# Mutations at the interface of a nanobody and an ABC transporter substrate-binding protein

A methionine near the end of a short helix was the most distinctive residue of the site on the target, an ABC transporter substrate-binding protein. The surrounding surface offered prolines, aromatic loop residues and an aspartate on a strand.

Target sequence: MKKATLILLFCCAQSFAHPHSWIEMNTYIQGNEQEITSLYMVWEFDAMTTAYMLDGEDRSDPTMLKRLANSIAENMLGHHYFTYFYQDENPIKYRKAIDPDLTLKRGKATLRFDLPLAKPVPLNSDNLKLLIFDPTYYVDMSWNSATAIHLSDNMACNIRLEKPNPTPEQMAYAMALPIDADPDEALGQLFTETVYIDCHYNE

Starting nanobody sequence: EVQLVESGGGLVQPGRSLTLSCAASGFTLGSALTGWYRQAPGKQRELVAAIFSRYTSYADSVKGRFTISRDNAKNSIYLQMNSLRPEDTALYYCAAADLPDRVTYWGQGTQVTVSS

The two are predicted to dock like this:
Amino acid sequence: MKKATLILLFCCAQSFAHPHSWIEMNTYIQGNEQEITSLYMVWEFDAMTTAYMLDGEDRSDPTMLKRLANSIAENMLGHHYFTYFYQDENPIKYRKAIDPDLTLKRGKATLRFDLPLAKPVPLNSDNLKLLIFDPTYYVDMSWNSATAIHLSDNMACNIRLEKPNPTPEQMAYAMALPIDADPDEALGQLFTETVYIDCHYNE
Amino acid sequence: EVQLVESGGGLVQPGRSLTLSCAASGFTLGSALTGWYRQAPGKQRELVAAIFSRYTSYADSVKGRFTISRDNAKNSIYLQMNSLRPEDTALYYCAAADLPDRVTYWGQGTQVTVSS
Repeated sequence: MKKATLILLFCCAQSFAHPHSWIEMNTYIQGNEQEITSLYMVWEFDAMTTAYMLDGEDRSDPTMLKRLANSIAENMLGHHYFTYFYQDENPIKYRKAIDPDLTLKRGKATLRFDLPLAKPVPLNSDNLKLLIFDPTYYVDMSWNSATAIHLSDNMACNIRLEKPNPTPEQMAYAMALPIDADPDEALGQLFTETVYIDCHYNE
Repeated sequence: EVQLVESGGGLVQPGRSLTLSCAASGFTLGSALTGWYRQAPGKQRELVAAIFSRYTSYADSVKGRFTISRDNAKNSIYLQMNSLRPEDTALYYCAAADLPDRVTYWGQGTQVTVSS
């Protein structure tokens, strides 16, 4: 039941049948020389997931992609846009996504949206980290490399992308989960990438 | 109906190589958690190698010798086994997990025997 919720967020609640989906992410950390103000998200869906998103849509309708983008953004609101941003392990809050947009290229949809922070985060903040993941592991969300995290030109930050390195025991545990286990409770962040952000004022 | 069918097992001399294949039908592997288990006589079944998305994991006893890979066009995973040893003798099983639905599918196994 919970496992179908996230595909419904991307596919406008049309079906519970789906492939295992993946998203390649680019994330733009926006701000100025003193503070981070928003996260701009660029999410490219695999071709099969794109096909499921478009199922039942009128591809000749020039407004279809914008309506779908708005629907996806509204559905993600209740799931924190799968985004977990922390300073010293304290959640950094953000506001509702703005300007959602969906484009198609070579059979793959790309969702773009701006995620403004509720309060700007000073660049001299310690222990900033960002995770973007589906807690049910229905959708695999990943950055290809640290270069997929982009900084505004005026920001002095170092980015480190930590990829998961699950042990054989952890992999076996995940394969043996009983049918009544909740994967977001049982697995936590086992297969989740973490971005560490170390900024300072540009002198 | 989901089926996982292993192939490529056989009798091989120590130090040689073997490639196991596992073809899935009724289930699209994609980036799903998949892997190879083995069970030697009188022993518990153990995970040998696993792949989830682009992340791989290997049992210490095979690290550096075995390589798991996936070919989504063929909906298959493979286990390249190099520098085989007699202790690698086992029935090798393919497994694929649908994590959201908590269903793990298993193949019937393919025998690998390493003897001089």

Both chains are numbered sequentially, with no antibody scheme. All structures were modeled, so every effect on binding is a prediction rather than a measurement.

In the starting complex, the methionine, target M175, lay among binder L33, Y37 and A97. CDR2 reached target Y137 and D140, while CDR3 extended along the loop after the helix. Each round mutated the best design so far, called the parent.

## Round 1: A50Q

Binder A50, a CDR2 residue resting against target M171, became glutamine. The variant came out far behind in the prediction and was discarded. It could not be placed reliably on the target, perhaps because the space beside M171 was too tight for a longer, polar side chain.

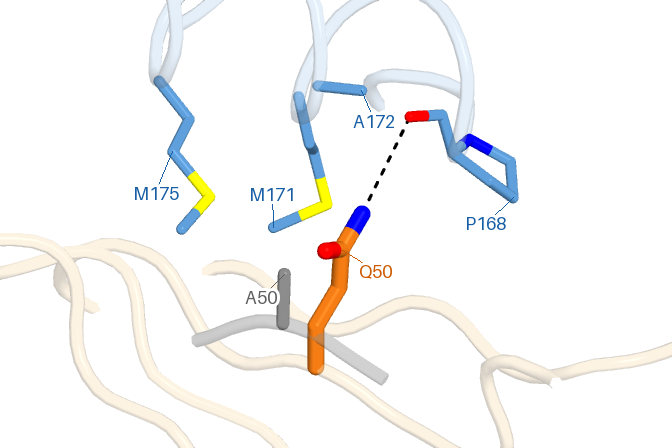
A50Q near target P168, M171, A172 and M175, with the old side chain gray, the new one orange and target residues blue. Only one of the repeated predictions is pictured each time, with dashes for its possible hydrogen bonds; the text goes by what most predictions agree on, which may be fewer bonds.

## Round 2: A97R

In CDR3, arginine replaced A97, which had touched target M175. This mutation was predicted to be beneficial and entered the parent. R97 lay against target M175 and L177 and hydrogen-bonded to the backbone of both. Helix ends often expose carbonyl oxygens, which probably suited the long side chain and its donor groups. Among other shifts, binder R54 gained salt bridges to target D140 and E193 and lost a hydrogen bond to N144.

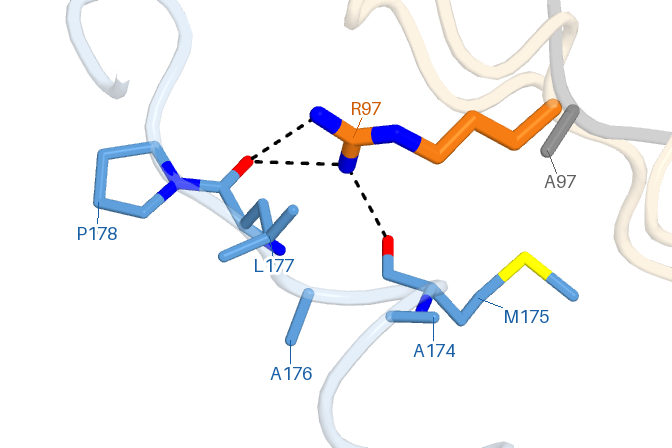
A97R beside the target stretch from A174 to P178.

## Round 3: L33F

The CDR1 leucine that packed against target A174 and M175 was enlarged to phenylalanine. A large predicted loss followed, and leucine was retained. No dependable binding geometry emerged, suggesting that the rigid ring did not fit against the helix.

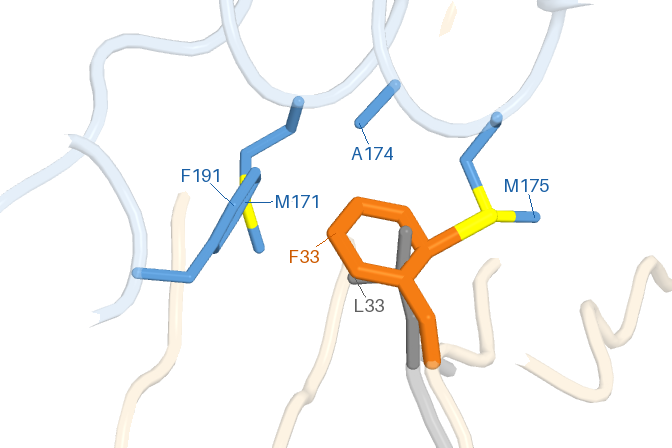
L33F with target M171, A174, M175 and F191.

## Round 4: G30I

Binder G30, in CDR1, had no steady target contact before its mutation to isoleucine. The change was predicted to be neutral and was not kept. I30 reached target W22, but this apparently peripheral hydrophobic contact brought no net advantage.

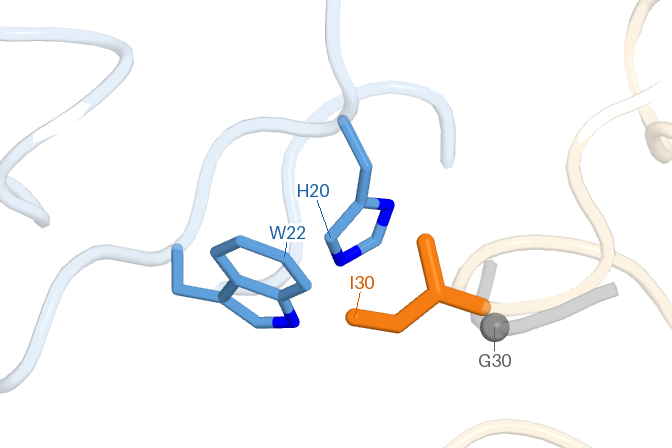
G30I near target H20 and W22.

## Round 5: D101K

This mutation reversed the charge of a CDR3 residue that made no persistent contact with the target. The variant came out level in the prediction, leaving the parent unchanged. K101 likewise found no partner, which may explain why charge mattered little here, although binder R97 added a hydrogen bond to the target A174 backbone.

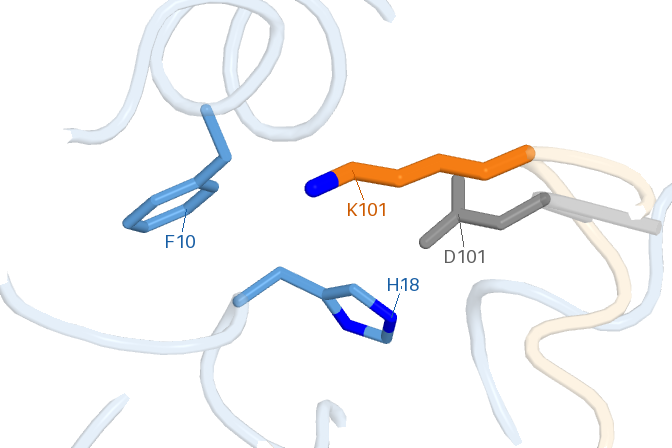
D101K with target F10 and H18.

## Round 6: Y55Q+S57A

Two CDR2 residues changed together. Y55 had lain against target P164 and P166 and hydrogen-bonded to E193, while S57 had touched target M171 and bonded to the backbone of P166 and T167. The pair was computed to be favorable, and both mutations were carried forward.

Q55 kept the proline contacts and bonded to the backbone of target F191. A57 gave up the serine's hydrogen bonds and nestled against target P168 and M171. A methyl group may have suited that nonpolar patch, but the gain could not be assigned to either mutation alone.

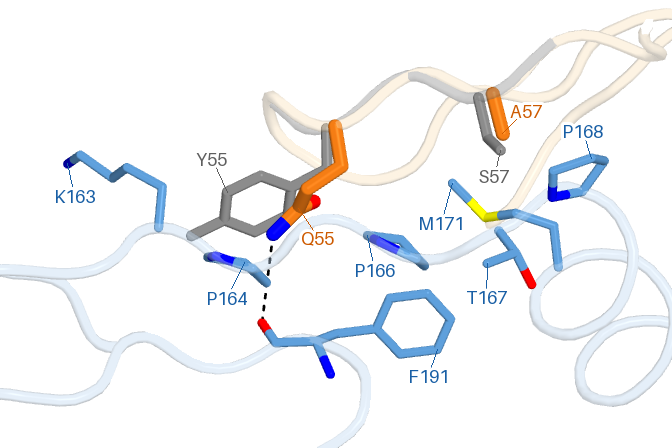
Y55Q+S57A among target P164, P166, T167, P168, M171 and F191.

## Round 7: R97Y

Tyrosine replaced binder R97, which had both packed against and hydrogen-bonded to target M175 and L177. The result was a far poorer predicted binder, so arginine stayed. The modeled complex was too uncertain to interpret. Since alanine had been accommodated here, the ring's bulk was a plausible cause beyond the loss of arginine's bonds.

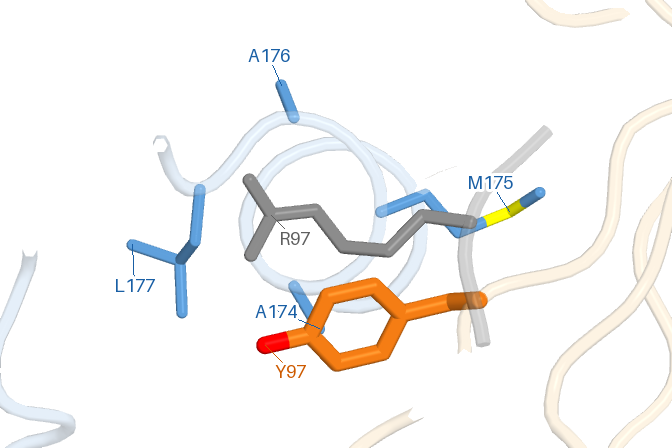
R97Y beside target A174, M175, A176 and L177.

## Round 8: T104I

Binder T104, in CDR3, touched target M175 and hydrogen-bonded to its backbone. Its mutation to isoleucine was predicted to be strongly deleterious and was rejected. The nanobody no longer settled into a reliable position, possibly because a larger side chain without a hydroxyl crowded the helix end and left its backbone unsatisfied.

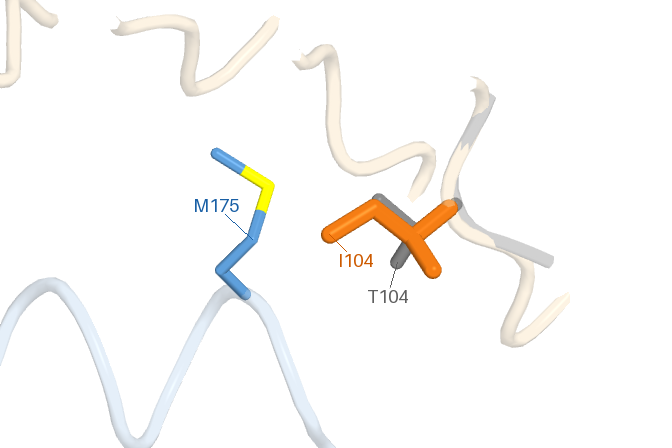
T104I near target M175, with the variant laid onto the parent's pose.

## Round 9: S53R

The CDR2 serine that hydrogen-bonded to target D140 became arginine. This produced a large predicted gain, and the variant became the parent. R53 formed a salt bridge with D140, lay against Y137 and D140, and hydrogen-bonded to the backbone of target Y137 and V139. Arginine probably suited the site by engaging the carboxylate and nearby backbone at once. Binder R54 also ceased to lie near the similarly charged target K163.

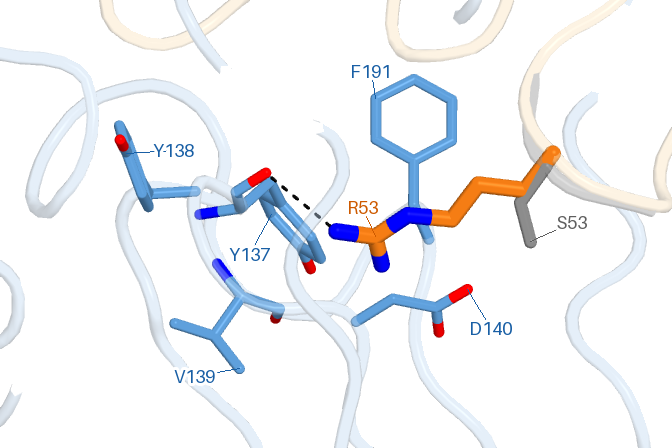
S53R with target Y137, Y138, V139, D140 and F191.

## Round 10: R102Y

In CDR3, tyrosine took the place of R102, which had touched target I179 and bonded to the backbone of I179 and A181. Predicted binding was about the same, and the parent stood. Y102 kept only the packing against I179, implying that those hydrogen bonds contributed little net stability.

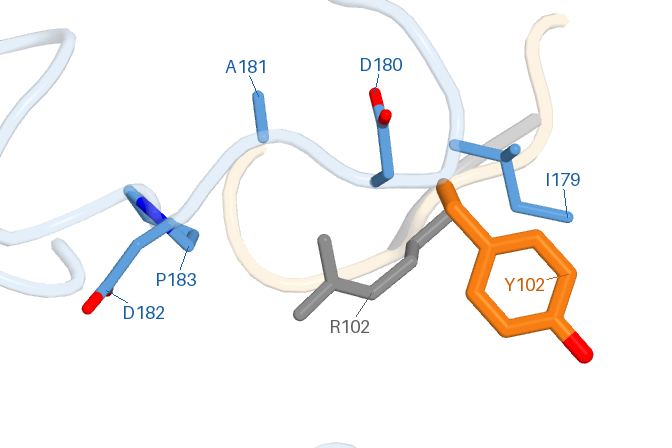
R102Y along the target loop from I179 to P183.

## Round 11: R53K

Binder R53, engaged with target D140, Y137 and V139, was exchanged for lysine. The mutation was computed to be highly unfavorable and was dropped. K53 preserved the salt bridge and packing with D140 but lost the Y137 contact and the backbone hydrogen bonds. Positive charge alone therefore seemed insufficient, as lysine's compact amino group cannot reproduce the broad, flat array of donors in a guanidinium group.

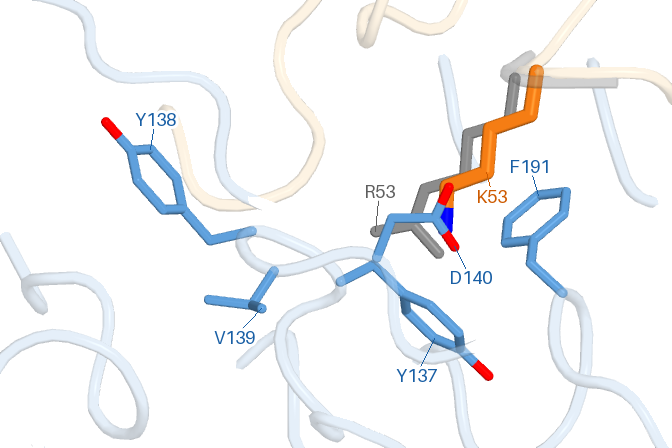
R53K beside target Y137, V139 and D140.

## Round 12: R53G+Q55F

Glycine removed the binder side chain that engaged target Y137, V139 and D140, while phenylalanine replaced Q55 beside target P164 and P166. The variant fell far behind the parent in the prediction and was set aside. G53 had no steady contact, whereas F55 kept the prolines and added target F191. Elsewhere, binder R54 gained a salt bridge to target E193, and binder D98 stopped packing against target H18. Losing R53 was the likelier cause given the lysine result, although neither mutation was isolated.

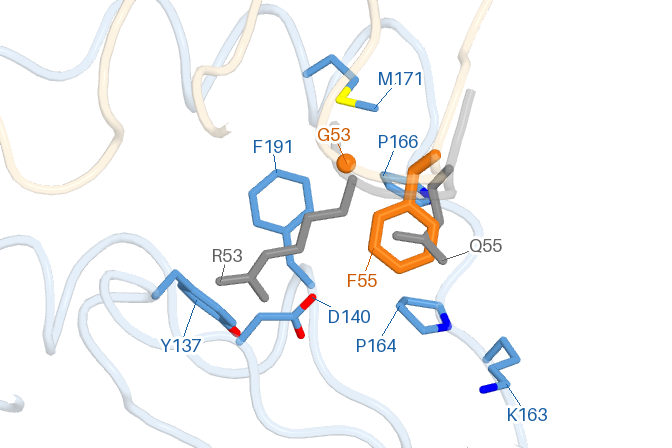
R53G+Q55F with target Y137, D140, P164, P166 and F191.

## Round 13: R97Y+R102G

Both CDR3 arginines were mutated. R97 had bonded to the backbone of target M175 and L177, and R102 to that of I179 and A181. The combination gave a large predicted loss and was not adopted. No trustworthy arrangement of the complex was found. R97Y alone had behaved similarly in an earlier parent and could have accounted for the result.

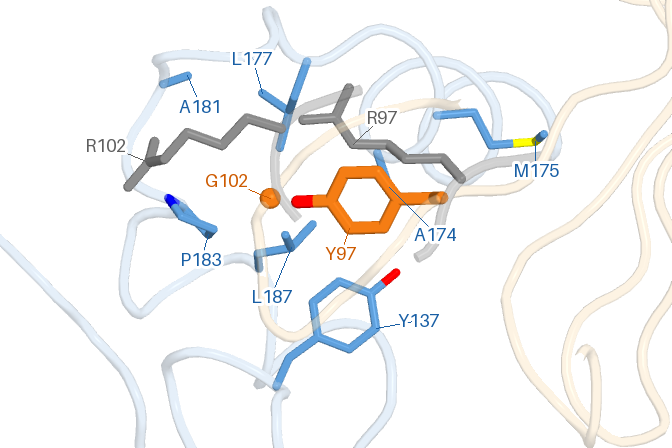
R97Y+R102G near target A174, M175, L177, A181 and P183.

## Round 14: R102G

Binder R102 alone became glycine, removing the side chain that reached target I179 and A181. The effect was predicted to be neutral, and the parent was retained. G102 only grazed I179. Nearby, binder P100 shifted from target Y138 to T136 and P183, binder R97 gained a bond to the target A174 backbone, and binder D98 lost its bond to target H18. This tolerance pointed to R97Y as the source of the preceding loss.

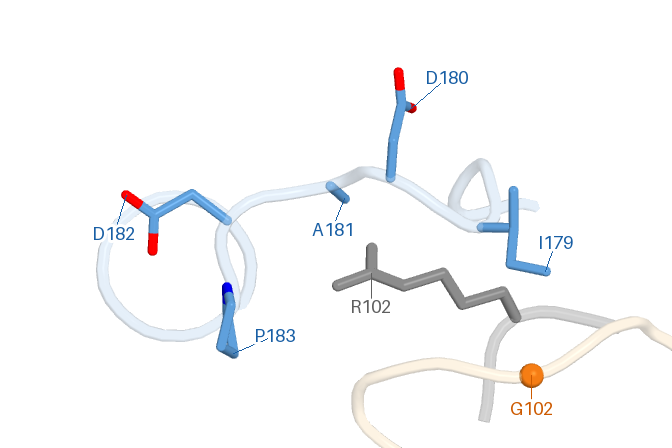
R102G beside target I179, D180, A181, D182 and P183.

## Round 15: R53G+P100E

Binder R53, the partner of target Y137, V139 and D140, became glycine, and glutamate replaced P100, a CDR3 residue resting on target Y138. This was a much poorer predicted binder and did not displace the parent. G53 again lacked a stable contact, E100 lay against target T136, and binder D98 lost its hold on target H18. Removal of R53 probably explained much of the loss, but a cost from glutamate could not be excluded.

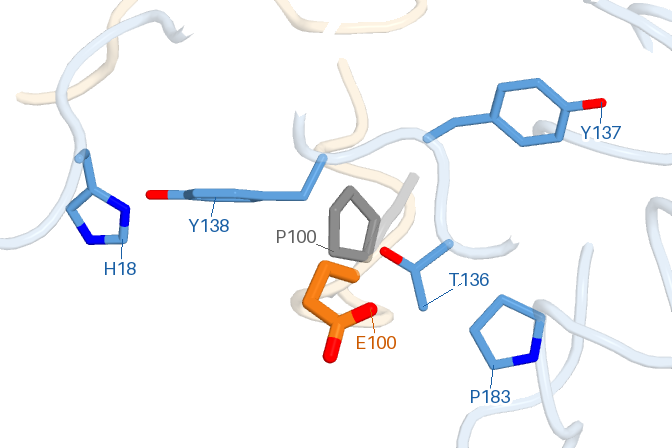
P100E with target H18, T136, Y137, Y138 and P183.

## Round 16: P100V

Valine replaced binder P100 at its contact with target Y138. The prediction showed essentially no change, and proline was kept. V100 preserved that contact, suggesting that another small nonpolar residue could serve. Binder R97 gained a backbone bond to target A174, while R53 lost its packing against target Y137 and R102 its bond to target I179.

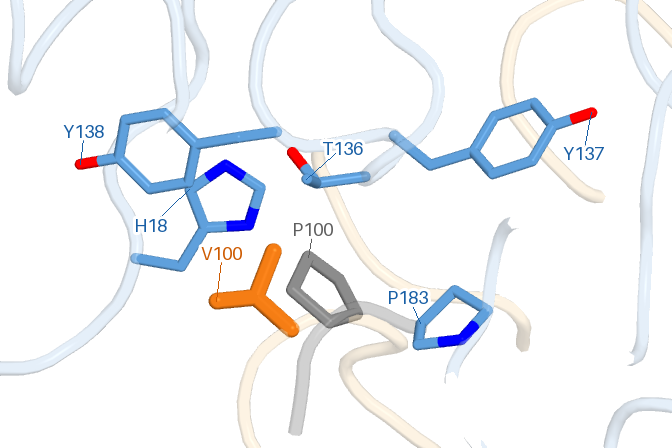
P100V near target T136, Y137 and Y138.

## The final design and the preferences of the site

The best design was the round 9 variant, S53R+Y55Q+S57A+A97R. It came out far ahead of the starting nanobody in the prediction, with a confidently modeled interface.

Final sequence: EVQLVESGGGLVQPGRSLTLSCAASGFTLGSALTGWYRQAPGKQRELVAAIFRRQTAYADSVKGRFTISRDNAKNSIYLQMNSLRPEDTALYYCAARDLPDRVTYWGQGTQVTVSS

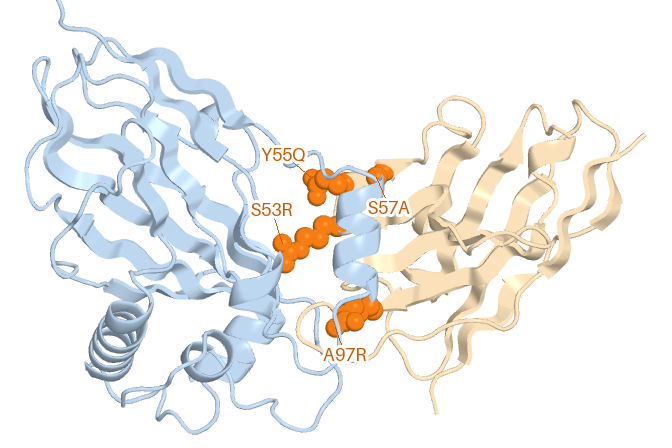
The whole final complex, with the target pale blue, the binder pale orange and side chains that differ from the start as orange spheres.

The predictions favored a close nonpolar fit around the target helix bearing M171 and M175, supplied by binder L33, Y37, L47, A50, A57 and A95, with F52 and L99 covering target Y137 and F191. Around this core they favored side chains that hydrogen-bonded to target backbone: arginine at 53, which also paired with target D140, and arginine at 97 and threonine at 104 by the helix end. Glutamine at 55 and alanine at 57 were favored as a pair.

Binder positions 30, 100, 101 and 102 tolerated the single mutations tried, without predicted gain. The changes to avoid, according to the predictions, were lysine and probably glycine at 53, and, against the helix, glutamine at 50, isoleucine at 104 and an aromatic ring at 33 or 97.